Reshaping a minibinder against ribonuclease VapC

The binder covers a patch of helices and loops on ribonuclease VapC from Actinomycetes, where hydrophobic side chains lie among arginines and aspartates. It is 65 residues long and meets this surface with two helices.

Target sequence: MIVLDPSVALAALTGHTRARHAIVDRRLLAPAHIDVELTHALRGLTLGGHIGPTDAHRILDIWRSLAIDRLPLQPLLPRIWELRDNLTGYDAAFVAAAEAHGVPLVTADKKLAAATGPRCAIHLIPS

Starting binder: MTKEEMKRILDDLIEEVQEELKELLAQLRERGEDDDETERKIREAYQKKVFFLLDLMDEVEEEED

The predicted pose of the binder on its target:
């Protein structure tokens, strides 16, 4: 069982086979804001010309079909606040979720993987 | 077979897998058999299929330009 963040989720759906293999056989948890974060990142890729609109729709359809247990954010807020000097609130939510469930956070974000303050294992998937 | 033809076939297969999942989940809900554990297991099985097809799509993208 793992927590995934938007970076590894998007990597898995956009041609990064290592990211896909890191999550394919795992029970997946994420804080509920992951849906907005992933959609916003996909918007950036589309506006930047990295992904066409047809591919973006396919990625969203796949994303909506995945087995992900979405976690409420309210119980995580005290720990998110404790991490405020080291991480954005958006990133801290993934760390807080992993800590609360005693599971690793899997990410493709080097800055998140290098952050001080987290008390969970963080697995960096290289790009 | 051309790169474009292979990509189209893989894209069609992904779409078929997704439609089958939607239909199966709808049937479970109609029967009242859609508990959270059952739905998760079904989605996990189908995501393995989709991820395998995405692996093949990546191979096609890498072999020819």
């Amino acid at each position: 069982m793992i927590v995934l963040d938007p970076s590894v989720a998007l990597a898995a759906l956009t041609g990064h086979t290592r990211a896909r293999h890191a999550i394919v056989d795992r029970r997946l948890l994420a804080p509920a804001h992951i849906d907005v974060e992933l959609t916003h990142a996909l918007r950036g890729l589309t506006l930047g010309g990295h992904i066409g609109p047809t591919d973006a729709h396919r990625i969203l359809d796949i994303w909506r079909s995945l087995a992900i247990d979405r976690l409420p954010l309210q119980p995580l807020l005290p720990r998110i606040w404790e991490l405020r000097d080291n991480l954005t609130g958006y990133d801290a939510a993934f760390v807080a979720a992993a800590e609360a469930h005693g599971v690793p956070l899997v990410t493709a974000d080097k800055k998140l993987a290098a952050a001080t303050g987290p008390r969970c294992a963080i697995h960096l998937i290289p790009s | 077979m051309t790169k474009e033809e292979m990509k189209r076939i893989l894209d069609d297969l992904i779409e078929e897998v997704q439609e089958e999942l939607k239909e199966l989940l709808a049937q479970l809900r109609e029967r009242g058999e859609d508990d959270d554990e059952t739905e998760r297991k079904i989605r996990e099985a189908y995501q393995k299929k989709v991820f395998f097809l995405l692996d093949l799509m990546d191979e096609v993208e890498e072999e020819e330009d």

All structures and outcomes here are computed predictions about the interface, not measurements. Each mutant is compared with the parent, the best design so far, and every substitution is in the binder.

How would you characterise the impact of K48D and F51I on the bound state?

Prediction: It is greatly destabilised, and the parent stays. Binder K48 forms a salt bridge with target D25, whereas aspartate sets like charges together. Binder F51 rests against target R20, I23, V24 and L66, but isoleucine reaches only R20 and V24. Repulsion and thinner packing probably both contribute.

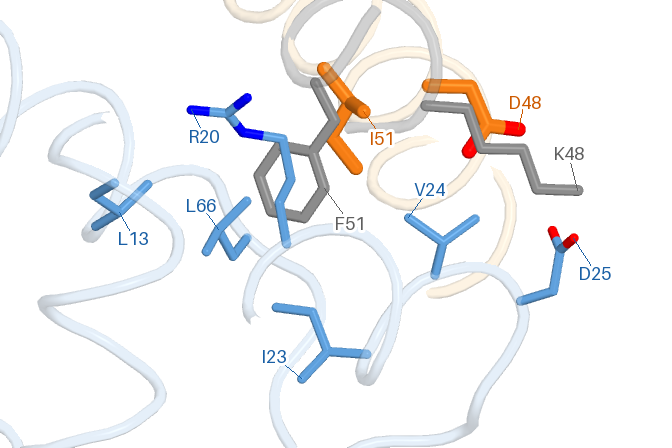
F51I and K48D with target R20, I23, V24, D25 and L66, showing old side chains in gray, new ones in orange and target residues in blue. Only one of the repeated predictions is pictured each time, with dashes for its possible hydrogen bonds; only those that persist from model to model count as bonds in the text.

Do K48A, L54A and D58S weaken or strengthen binding?

Prediction: They weaken it sharply and are dropped. Binder A48 loses the salt bridge to target D25, while A54 still touches target R20. Binder S58 hydrogen-bonds to that arginine but gives up the aspartate's salt bridge with it and its contacts with target G15 and T17. The lost charge pairs are a likely cost.

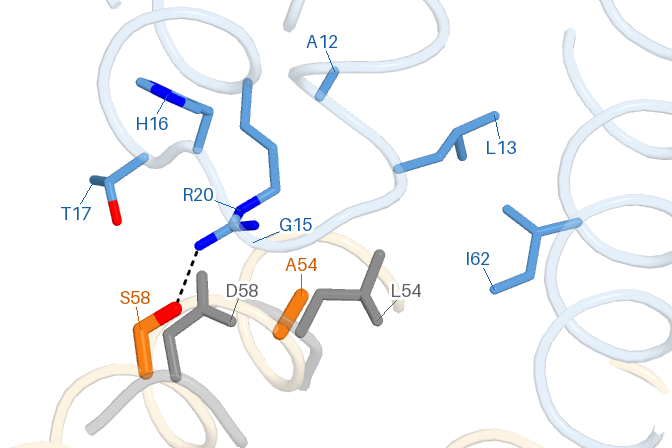
D58S and L54A with target G15, T17 and R20.

With R43Y, Q47S and D55Q, does the binder become less sticky?

Prediction: Yes, much less sticky, so the parent stands. Binder Y43 lacks the arginine's hydrogen bond to the target's S65 backbone, although S47 preserves the glutamine's contacts. Binder Q55 only grazes target R20 and H21, where aspartate makes a salt bridge and a hydrogen bond respectively.

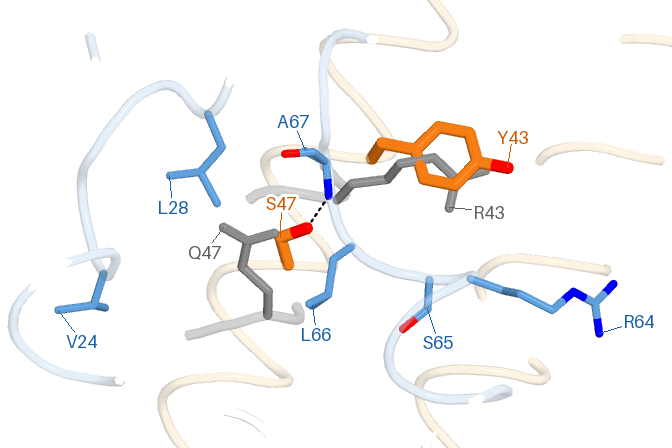
R43Y and Q47S beside target S65, L66 and A67.

Suppose E44D, K48E and D55N are present. Is this a poorer binder?

Prediction: Yes, a far poorer one, and it is set aside. Binder position 44 is marginal either way. Binder E48 confronts target D25 with a like charge, and N55 retains only a hydrogen bond to target R20. Disrupted charge pairing is again a plausible cause.

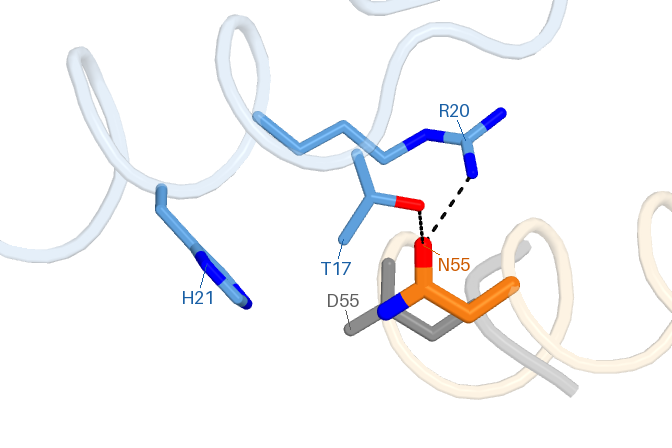
D55N with target T17, R20 and H21.

Briefly: what do R43M, E44N and V50L do to binding?

Prediction: They impair it severely and are not kept. Binder M43 lies along target S65 to A67 without the arginine's backbone hydrogen bond, and N44 remains peripheral. Binder L50 merely brushes target I62, against which valine packs, so a larger side chain need not fit more closely.

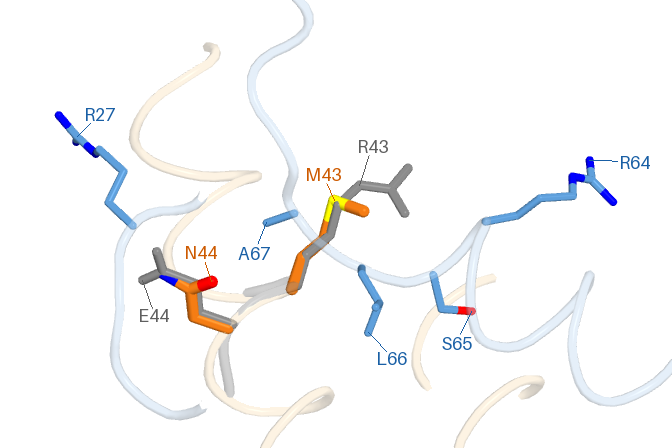
R43M and E44N with target R27, S65, L66 and A67.

How do Q47G and M57K affect the bound state?

Prediction: It is stabilised, and this mutant becomes the parent. Binder G47 gives up a hydrogen bond to the target's A67 backbone and most contact with L66, while binder position 57 has no steady contact before or after. Elsewhere, binder D11 and I14 gain packing against target R58 and I62 respectively. The helices may settle differently, but the local contacts do not explain the gain.

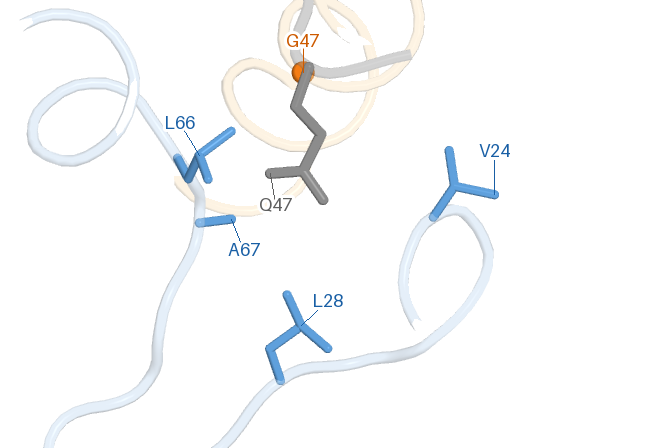
Q47G beside target L66 and A67.

Do D11E, R40Y and R43V weaken or strengthen binding?

Prediction: They weaken it greatly, and the parent stays. In the parent, binder D11 pairs with target R58, R40 lies against target R27, and R43 bonds to the target's S65 backbone. The mutant cannot be placed reliably, so its contacts are unknown.

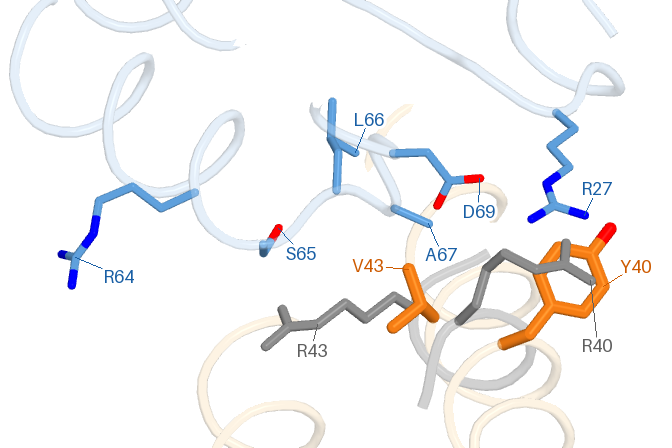
R40Y and R43V laid onto the parent's pose, near target R27, S65 and A67.

With D11W and K48R, does the binder become less sticky?

Prediction: No, it is about equally sticky, and the parent is retained. Binder W11 trades a salt bridge with target R58 for packing against target R58 and I62. Binder R48 preserves the bridge to target D25. Both exchanges seem tolerable, though opposing effects could be cancelling.

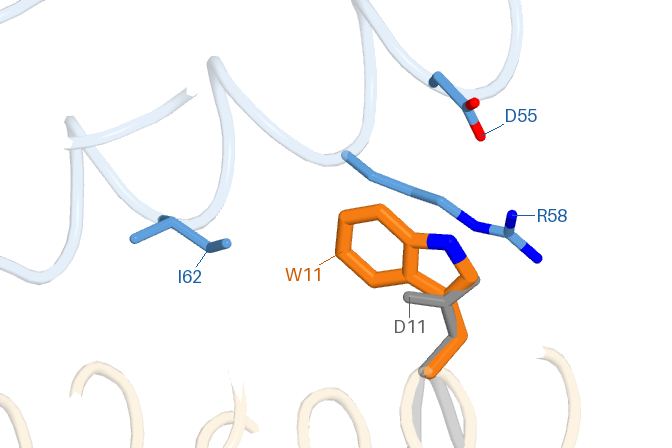
D11W with target D55, R58 and I62.

Suppose the binder carries Q18E, L21E and R40A. Does it bind more poorly?

Prediction: Yes, far more poorly, and the mutant is discarded. The parent's Q18 touches target D61 and I62, its L21 target S65, and its R40 target R27. New acids near target D61 might be repelled, but the mutant has no dependable pose to support that idea.

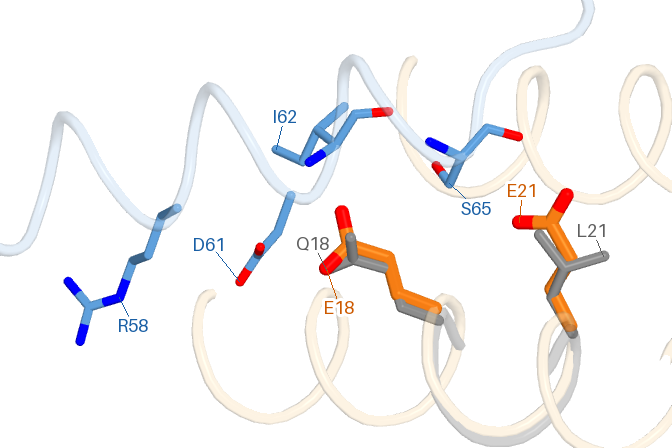
Q18E and L21E laid onto the parent's pose, near target D61, I62 and S65.

Briefly: Q18E, R40K and D55N, and their effect on binding?

Prediction: They impair it heavily, leaving the parent in place. Binder K40 conserves its charge, but E18 again puts an acid where the parent meets target D61, and N55 removes the charge that pairs with target R20. These are only suspects, since the mutant's placement is uncertain.

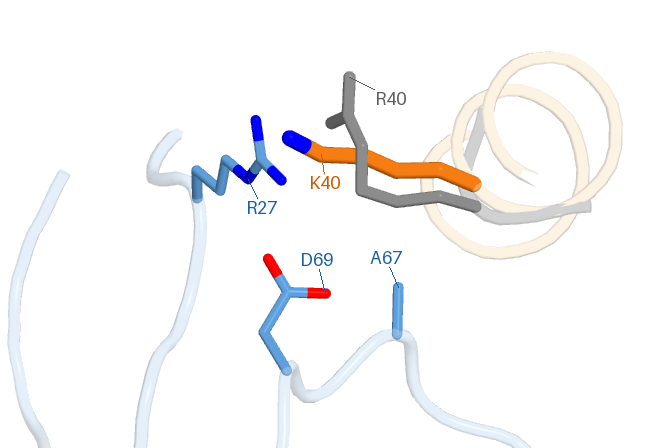
R40K laid onto the parent's pose, near target R27, A67 and D69.

What is the impact of R40Y, E44T and F51L on the bound state?

Prediction: It is destabilised, so the parent remains. Binder Y40 removes a like-charge encounter with target R27, adds packing against target A67 and D69, and bonds to the target's L28 backbone. Binder T44 stays marginal, while L51 loses the phenylalanine's reach to target I23 and L66. That loss may outweigh the tyrosine's new contacts.

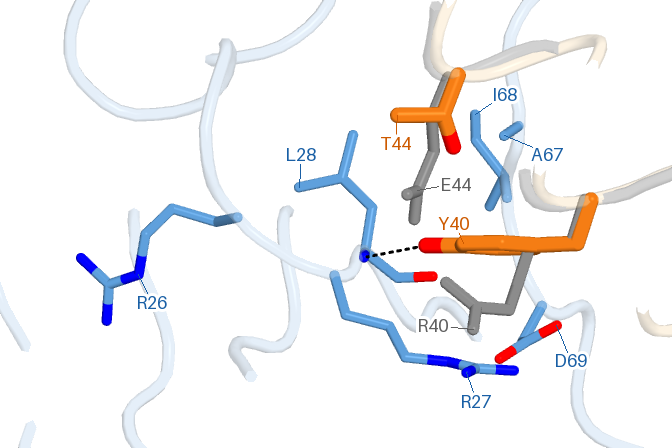
R40Y and E44T with target R27, L28, A67 and D69.

Do F51P and L54I weaken or strengthen binding?

Prediction: They weaken it drastically and are rejected. The parent's F51 covers the hydrophobic patch around target I23, V24 and L66, and its L54 meets target R20 and I62. No trustworthy pose emerges for the mutant, but proline removes the aromatic ring and probably distorts the second helix.

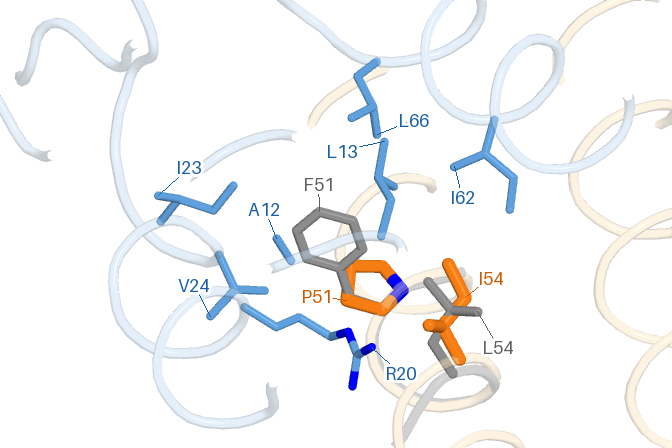
F51P and L54I laid onto the parent's pose, near target R20, I23, V24, I62 and L66.

With R43H and L54F, is the binder less sticky toward the target?

Prediction: Yes, far less, and the parent is kept. Histidine may be too short to replace binder R43 at the target's S65 backbone, and phenylalanine may crowd the space by target R20 and I62. The mutant's position is too doubtful to check either idea.

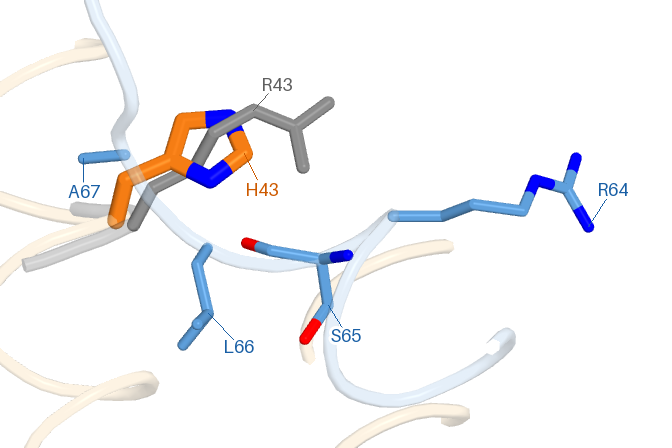
R43H laid onto the parent's pose, near target S65, L66 and A67.

Suppose D11E, K48S and D58Y are introduced. Is the result a poorer binder?

Prediction: Yes, a much poorer one, and it goes no further. Binder E11 loses target R58 and sits near the like-charged target D61, while S48 gives up target D25. Binder Y58 exchanges contacts with target G15, T17 and R20 for a hydrogen bond to the target's L13 backbone. Each substitution removes a salt bridge, which probably matters.

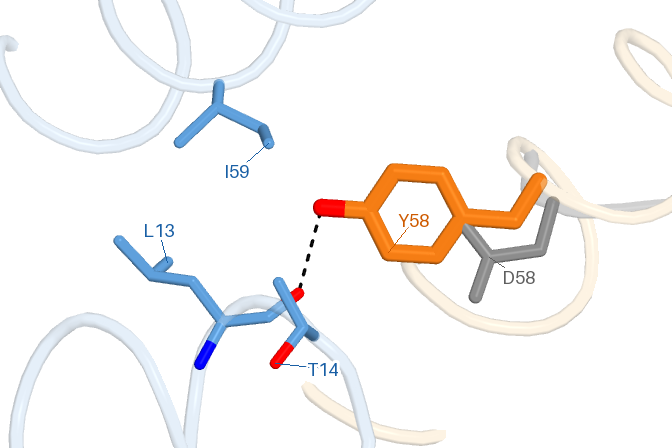
D58Y with target L13, T14 and I59, the parent laid onto the mutant's pose.

Briefly: what do R8E, D11W and Q18G mean for binding?

Prediction: They improve it, giving a new parent. Binder R8 has no steady contact, but E8 forms a salt bridge with target R58, despite lying near target D55. Binder W11 packs against target D55, R58 and I62. Binder G18 lets go of target D61 and I62, while binder Y46 gains target S65 and L66. Plausibly, E8 supplies the charge pairing that tryptophan displaces, though no substitution is tested alone.

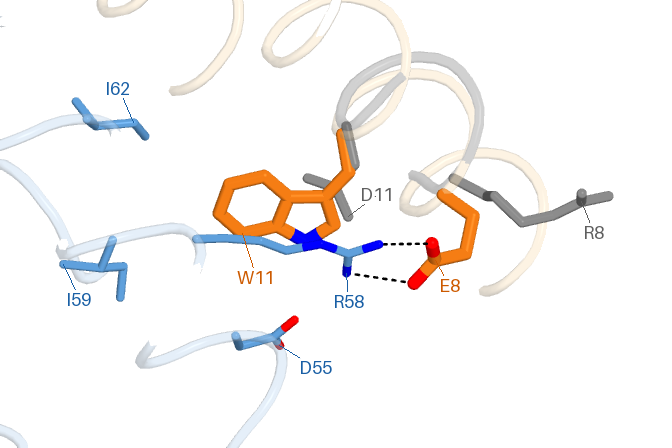
D11W and R8E with target D55, R58 and I62.

How would you characterise the impact of K7I, L24E and K48R on the bound state?

Prediction: It is stabilised, and the substitutions are kept. Binder positions 7 and 24 make no lasting target contact in either form. Binder R48 keeps the salt bridge to target D25 and adds packing against it. That may help, but K48R brings no net gain in its earlier pairing with D11W, so the credit is unsettled.

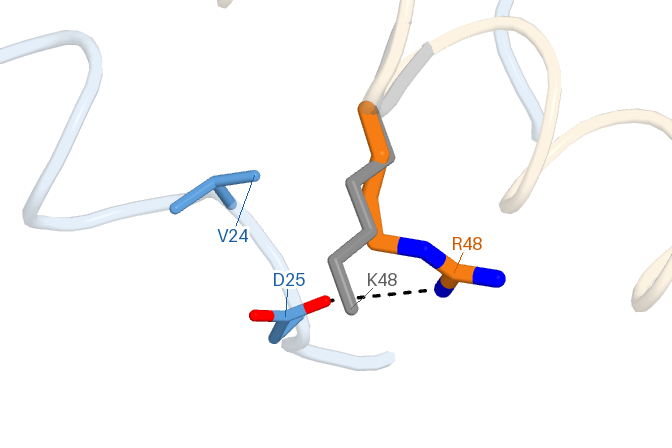
K48R beside target V24 and D25.

This last mutant is the best design overall, with a confidently modelled interface and far better predicted binding than the start. It carries K7I, R8E, D11W, Q18G, L24E, Q47G, K48R and M57K.

Final binder: MTKEEMIEILWDLIEEVGEELKEELAQLRERGEDDDETERKIREAYGRKVFFLLDLKDEVEEEED

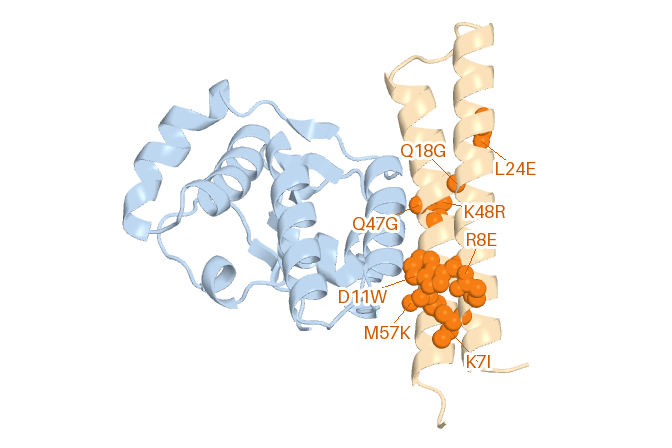
The final complex, with the target in pale blue, the binder in pale orange and side chains that differ from the start as orange spheres.

What does this target want from a binder? Because substitutions always come in groups, the lesson for each position is an inference. On the binder's second helix, the predictions favor phenylalanine at 51 over target I23, V24 and L66, flanked by the binder's aliphatic V50 and L54. Around that core they favor lysine or arginine at 48 for target D25, aspartates at 55 and 58 for target R20, and arginine at 43 for the target's S65 backbone. On the first helix, they favor an acid within reach of target R58, with glutamate at 8 and tryptophan at 11 in the best design.

The predictions argue against acidic or small neutral residues at binder position 48, smaller side chains or proline at 51, and removing the charges at 43, 55 or 58. Glutamate at binder 11 or 18, near target D61, also appears only in mutants predicted to bind much more weakly.